# A nanobody against an HTH cro/C1-type domain

Target, an HTH cro/C1-type domain-containing protein: METISQRLKQKREEMNLSQDQLAKLAGMKQQSLQAIEAGTTKRPRYLVELARALKCEPEWLLFGDEPNKTTAA

Starting nanobody (VHH): QVQLVESGGGLVQAGGSLRLSCAASGSDLDNYMVGWYRQAPGKQRELVAAIVDAGRTTYGDFVKGRFTISRGNAKNTVYLQMNSLSVEDTAVYYCAAERPGGGGRGFQYWGQGTQVTVSS

Structure prediction before any mutation:
């Protein structure tokens, strides 16, 4: 939960995007993104939409900086 | 290497309009996330607008509906239409792009910037 929240926040801030700005790019409500980053949502459906908007792999959001290696486990 | 070149900047009176262009060489931009950023003297760089490959857009809060980001007919071009300009919009405007699968490291490619100066 917080690991996903932390990676999402890091990527968003690296791109100088607010929560509202990223939510619009992902096609989701700002409040839903806020809940994910706050860790109040356990398994949000929005992870795929967020990965698409951020041009990253869903596995990276789930597992961190080793997306190709973590999928083998 | 992908090179990004901005054009369309210049001097404009308050209330006026400008259209900025970002052209890529060495690659197309149709699969990239593309952003326009600006930096005024003594300020941090801030987001003006961004567009993803799916066509969704976002804008900085200060834009308030005055600017529009769009993709051109050419796959290597992105535009920023700026209307109702004010002195506070004076800055260097940069085009930036993130490639697919970029690994979350921020934008990889940046243009040299184009100056926009709004006189009152």
């Amino acid at each position: 939960m917080e690991t996903i929240s932390q990676r999402l926040k890091q990527k968003r801030e690296e791109m100088n995007l607010s929560q509202d700005q990223l939510a619009k790019l992902a096609g989701m409500k700002q409040q839903s993104l806020q809940a994910i980053e706050a860790g109040t949502t356990k398994r949000p459906r929005y992870l795929v939409e967020l990965a698409r908007a951020l041009k990253c792999e869903p596995e990276w959001l789930l597992f961190g900086d080793e997306p190709n290696k973590t999928t083998a486990a | 290497q992908v090179q990004l070149v901005e054009s369309g900047g210049g001097l404009v009176q308050a209330g006026g309009s400008l259209r900025l262009s970002c052209a890529a060489s060495g690659s197309d931009l149709d699969n990239y996330m593309v952003g326009w950023y600006r930096q005024a003297p003594g300020k941090q760089r801030e987001l003006v607008a961004a567009i993803v490959d799916a066509g969704r857009t976002t804008y900085g809060d200060f834009v308030k509906g005055r600017f529009t980001i769009s993709r051109g007919n050419a796959k290597n071009t992105v535009y920023l239409q700026m209307n109702s300009l004010s002195v506070e919009d004076t800055a260097v405007y940069y085009c930036a792009a993130e490639r697919p699968g970029g690994g979350g490291r921020g934008f990889q490619y940046w243009g040299q910037g184009t100056q926009v100066t709004v006189s009152s």

The site comprises target Lys11, Glu14, Met15, Gln21, Lys24, Leu25, Ala26, Ala53, Leu54 and Trp60 in helices, and Asn16, Leu17, Gly27, Lys55, Cys56 and Glu57 in loops. All structures and binding outcomes here are computed predictions, not measurements.

Numbering is sequential along each chain and follows no antibody scheme. Every replacement is in the binder and is made on the running best, initially the starting nanobody.

## Across the three CDRs

The P100S replacement in CDR3 is predicted to be roughly neutral for affinity. Neither the starting nanobody nor this variant is placed reliably on the target, so there are no contacts to compare, and Pro100 stays.

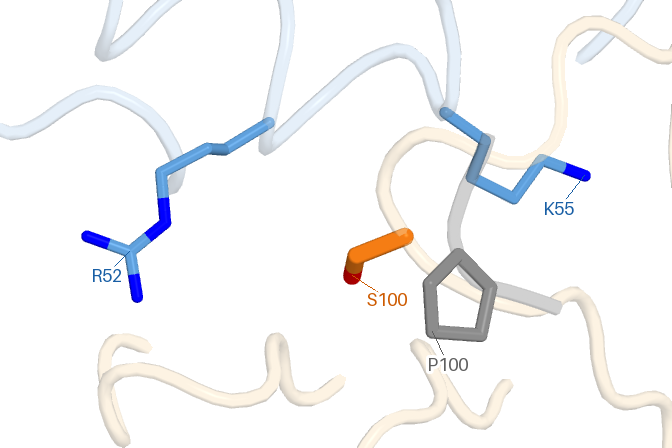
P100S near target Arg52 and Lys55, with the old binder overlaid on the new pose, the old side chain gray, the new one orange and target residues blue. Throughout, dashed lines are the polar contacts of just the one model drawn; the text follows the consensus of the predictions, so the two can differ.

For R56D+Y59F in CDR2, the predicted effect on binding is unfavorable. The pair reverses a charge and removes a hydroxyl, but the pose remains uncertain, and no contact explains the decline.

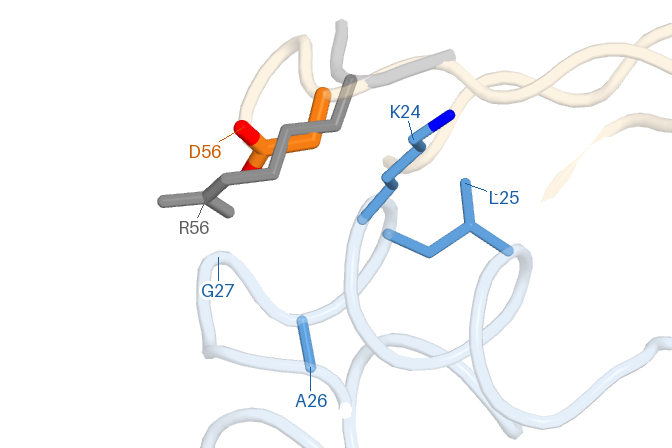
R56D beside target Lys24, Leu25, Ala26 and Gly27.

Relative to the running best, P100Q leaves the modelled association about the same. Like serine, glutamine lifts proline's backbone constraint without producing a defined pose, and it is not kept.

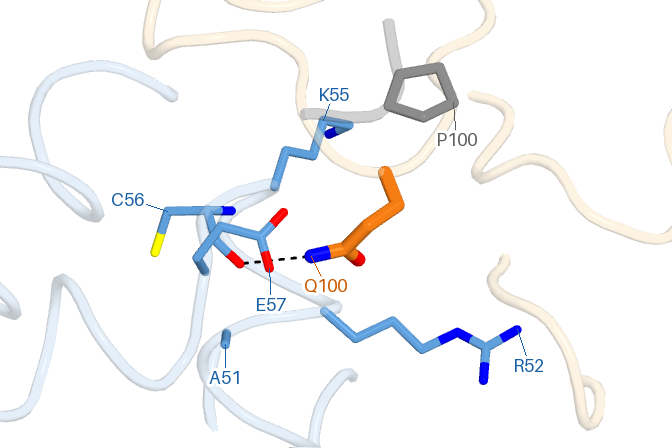
P100Q with target Ala51, Arg52 and Lys55 to Glu57.

The N31W+D53Q variant shows poorer predicted binding. It adds a bulky ring to CDR1 and removes a negative charge from CDR2. With no dependable pose before or after, the cause is unclear.

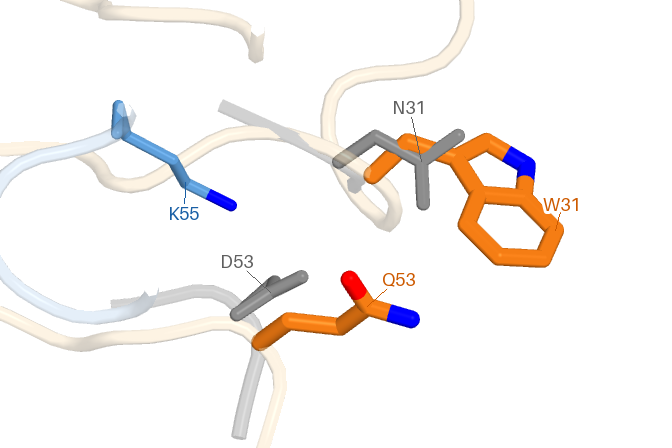
N31W+D53Q around target Lys55.

The E98I replacement in CDR3 enhances predicted affinity and becomes the running best. The nanobody now has a well-defined pose, with Ile98 against target Met15 and Lys55. A branched hydrocarbon probably suits methionine and the aliphatic stem of lysine better than glutamate, whose charge is costly to bury.

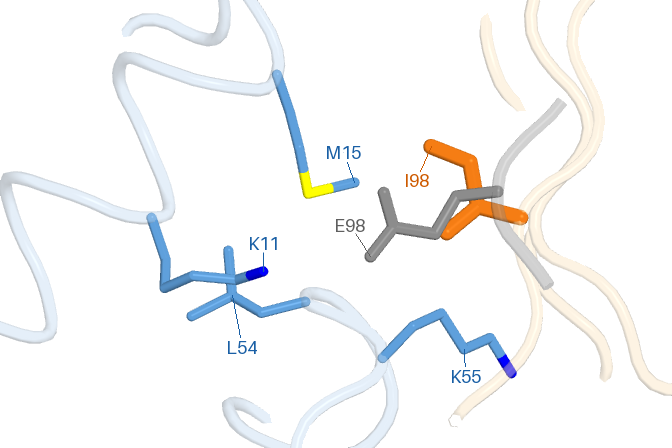
E98I among target Lys11, Met15, Leu54 and Lys55.

## CDR2 and the base of CDR3

For D53S, the computed effect on binding is unfavorable. In the running best, binder Asp53 forms a salt bridge with target Lys55. Serine is shorter and uncharged, and the pose becomes uncertain, suggesting that the bridge helps orient the nanobody.

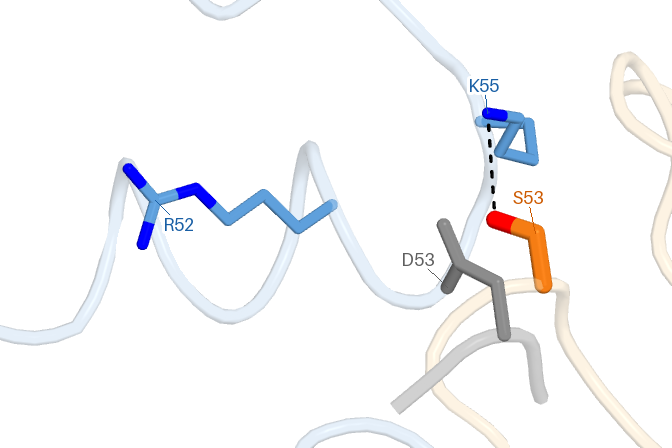
D53S near target Arg52 and Lys55.

Relative to the running best, D53W+Y59H greatly weakens the modelled association. Tryptophan cannot replace the salt bridge to target Lys55, and no reliable pose remains. Binder Tyr59 bonds to target Gln21 through its backbone, as histidine could in principle, so position 53 is the likelier cause, though it is not isolated.

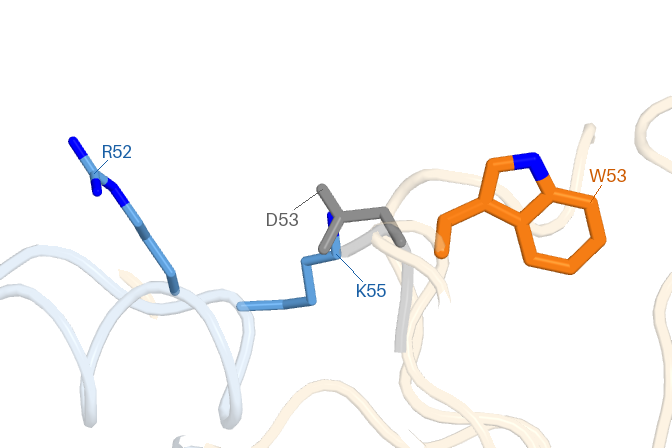
D53W near target Arg52 and Lys55.

The T57F+I98E variant shows much poorer predicted binding and loses its defined pose. Binder Thr57 only grazes target Lys24 and Leu25, while I98E undoes the earlier gain beside target Met15 and Lys55. That reversal probably accounts for much of the loss, leaving the phenylalanine's share unknown.

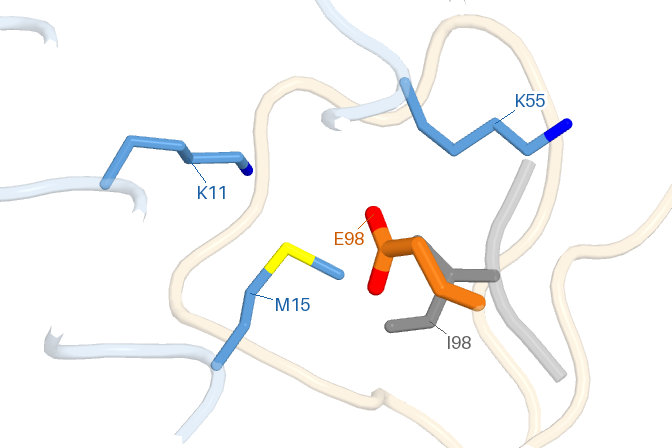
I98E with target Lys11, Met15 and Lys55.

The A50F+T58S pair sharply reduces predicted affinity and leaves the placement uncertain. Binder Ala50 and Thr58 both rest on target Leu25, and Thr58 also contacts target Gln21 and hydrogen-bonds to its backbone. Phenylalanine may crowd this patch, while serine gives up a methyl group that may help fill it.

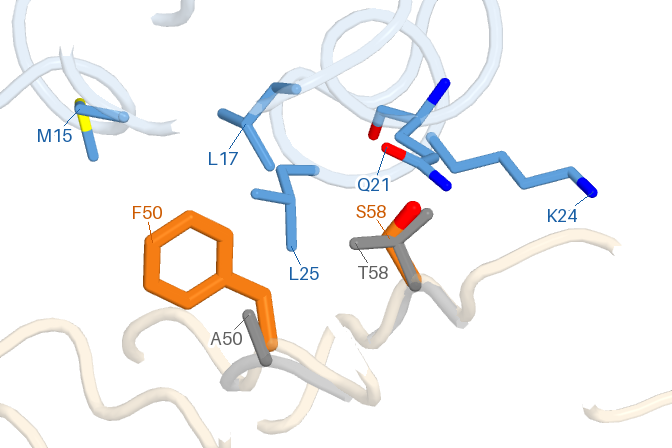
A50F+T58S overlaid on the earlier pose, with target Met15, Leu17, Gln21, Lys24 and Leu25.

For T58V, the prediction is unfavorable. Valine keeps threonine's branched shape but lacks the hydroxyl for bonding to the backbone of target Gln21. The pose is no longer reliable, so shape alone appears insufficient here.

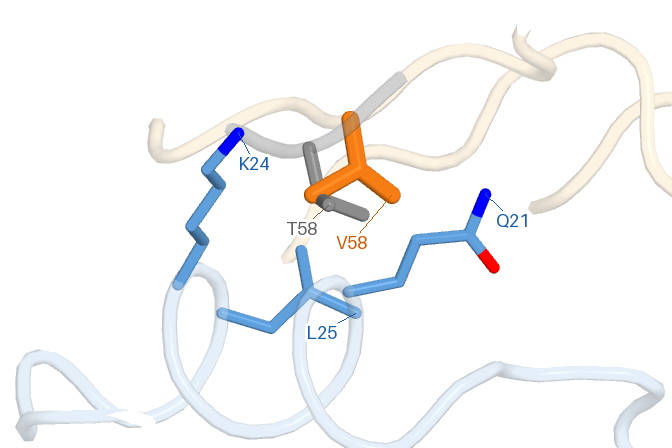
T58V beside target Gln21, Lys24 and Leu25.

Relative to the running best, D53S+I98E greatly weakens the computed association. It removes both the acid paired with target Lys55 and the isoleucine lying against it, and no clear pose survives. This agrees with the single replacements at both positions. The running best still carries only E98I.

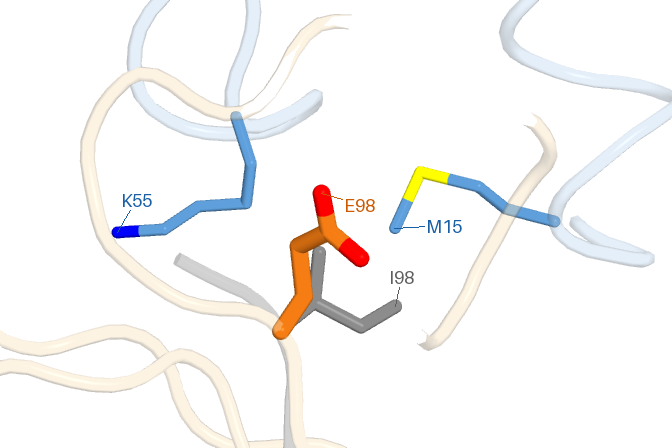
I98E beside target Met15 and Lys55.

## CDR1 and its neighboring loops

The M33F+R99Q variant shows better predicted binding, and both replacements are carried forward. Binder Phe33 keeps methionine's contacts with target Met15 and Lys55 and also reaches Leu25. Binder residue 99 only brushes target Lys55, whether arginine or glutamine. A flat ring spanning these nonpolar surfaces is a plausible explanation, but neither replacement is tested alone.

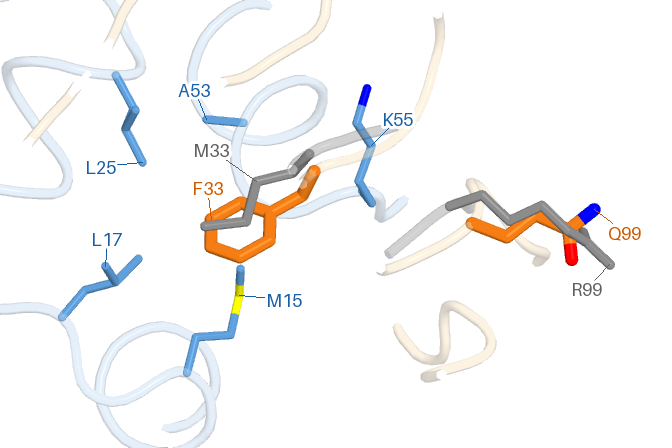
M33F+R99Q with target Met15, Leu17, Leu25, Ala53 and Lys55.

The F33W+R56L pair strongly reduces predicted affinity, and the pose becomes unreliable. Tryptophan may be too large for the space among target Met15, Leu25 and Lys55. Binder Arg56 lies along target Leu25, Ala26 and Gly27, a stretch that the shorter leucine may cover poorly. Either could be responsible.

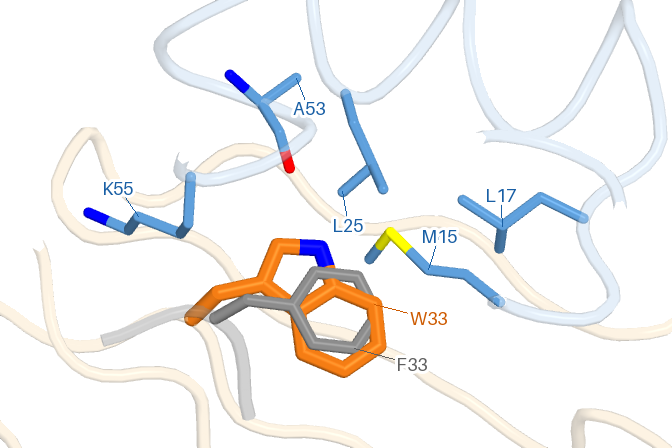
F33W with target Met15, Leu17, Leu25, Ala53 and Lys55.

## The glycine-rich part of CDR3, with CDR2

For G102S+G106D, the predicted effect is strongly unfavorable. Binder Gly102 lightly touches target Glu57, and Gly106 skims target Lys11 and Lys55. Aspartate might seem suited to those lysines, yet the variant has no dependable pose. Repulsion from target Glu14 or lost glycine flexibility could contribute, but these faint contacts do not settle it.

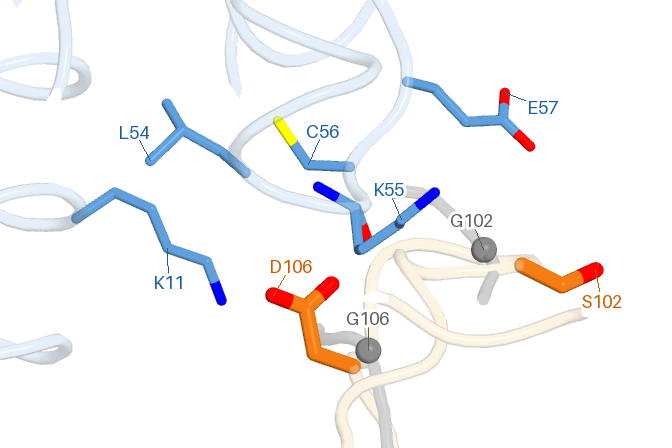
G102S+G106D overlaid on the earlier pose, with target Lys11 and Leu54 to Glu57.

Relative to the running best, D53N+G103D weakens the modelled association. Binder Asn53 makes a hydrogen bond to target Lys55 in place of the salt bridge. The backbone-to-backbone bond between binder Gly103 and target Glu57 disappears, and Asp103 only grazes target Trp60 and Asp65.

The disturbance spreads: binder Asn31 loses its backbone bond to target Lys55, and Phe33 and Ile98 lose their packing on that lysine. New contacts, from the binder's Asp30 backbone to target Lys55 and from its Pro100 to target Lys11, apparently do not compensate.

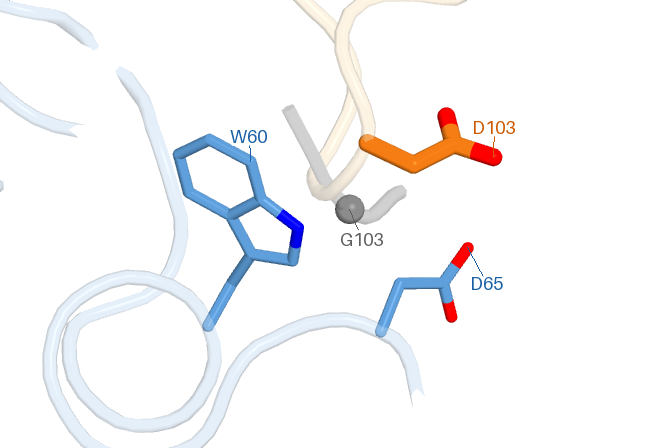
G103D near target Trp60 and Asp65, with the old binder overlaid on the new pose.

The R56F+G103H variant shows much poorer predicted binding. Binder Phe56 keeps contact with target Leu25 and Gly27 but loses Ala26. Binder His103 makes a backbone hydrogen bond to target Trp60 instead of Glu57. Both variants that replace Gly103 lose this pairing, hinting that a side chain there displaces the loop, although each carries a second replacement.

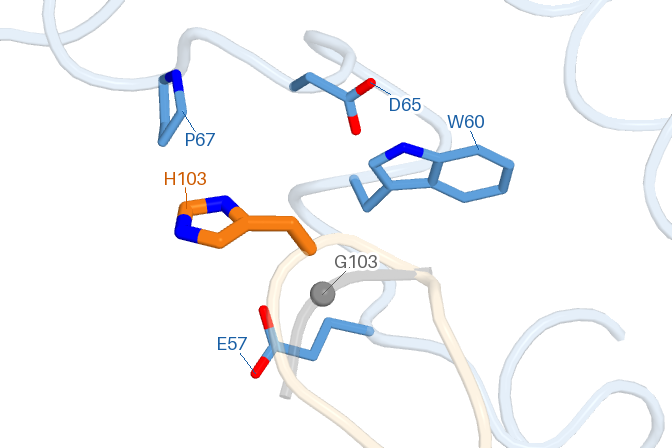
G103H with target Glu57, Trp60, Asp65 and Pro67.

The V52Y replacement greatly reduces predicted affinity. Binder Val52 sits against target Leu25, and with tyrosine the nanobody has no settled placement. The space probably accommodates a compact aliphatic group but not a long aromatic one.

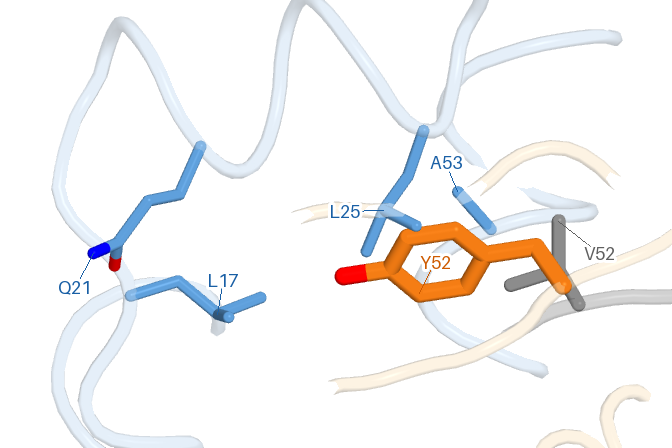
V52Y overlaid on the earlier pose, with target Leu17, Gln21, Leu25 and Ala53.

For P100Q+G106E, the computed effect is strongly unfavorable, and the pose is again uncertain. Binder Pro100 rests on target Lys55 in the running best, so the neutral result for P100Q on the poorly placed starting design may not carry over. An acid again replaces Gly106, near target Lys11 and Lys55, but the two effects cannot be separated.

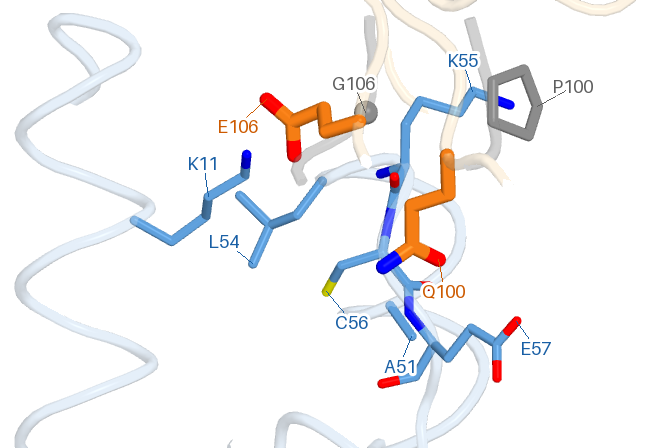
P100Q+G106E overlaid on the earlier pose, with target Lys11, Ala51 and Leu54 to Glu57.

Relative to the running best, G102S+G106R strengthens the modelled association, and both replacements are kept. Binder Ser102, like glycine, hardly touches target Glu57. Binder Arg106 goes well beyond glycine's faint contacts: it lies against target Lys11, Met15 and Lys55, forms a salt bridge with Glu14 and hydrogen-bonds to the Leu54 backbone. These gains seem to outweigh the nearby positive charge of target Lys11.

This variant differs from G102S+G106D only at position 106, so the predictions clearly prefer arginine to aspartate there. The contribution of Ser102 remains unknown.

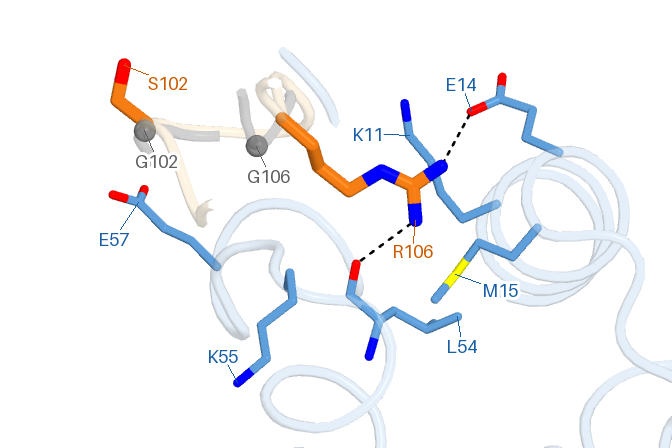
G102S+G106R with target Lys11, Glu14, Met15, Leu54, Lys55 and Glu57.

## The whole interface

The best design overall: QVQLVESGGGLVQAGGSLRLSCAASGSDLDNYFVGWYRQAPGKQRELVAAIVDAGRTTYGDFVKGRFTISRGNAKNTVYLQMNSLSVEDTAVYYCAAIQPGSGGRRFQYWGQGTQVTVSS

It carries M33F+E98I+R99Q+G102S+G106R, has a confidently modelled interface and is predicted to bind far better than the starting nanobody.

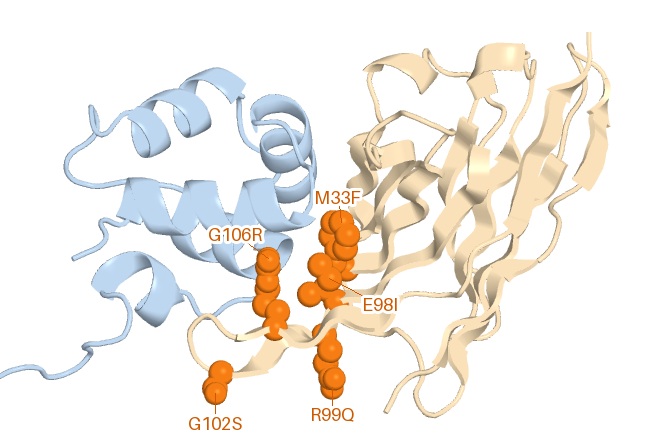
The final complex, with the target pale blue, the binder pale orange and side chains that differ from the start as orange spheres.

The predictions favor a nonpolar center over target Met15, Leu25 and the stem of Lys55, supplied by binder Ile98, Phe33 and a compact Val52. Binder Pro100 and Arg56 extend the packing. Framework Tyr37 and Leu47, never varied, cover target Met15 to Leu17 and Gln21.

Around that center, they favor specific polar partners: an acid at binder position 53 for target Lys55, threonine at 58 for target Gln21, glycine at 103 for backbone pairing with target Glu57, and arginine at 106 to reach target Glu14.

They disfavor glutamate at 98, tyrosine at 52, valine at 58 and loss of the charge at 53. On the weaker evidence of paired replacements, they also argue against acids at 106, side chains at 103, phenylalanine at 50 and tryptophan at 33. A nearby target lysine is not reason enough to add an acid, nor is a nonpolar patch reason enough to add a larger ring.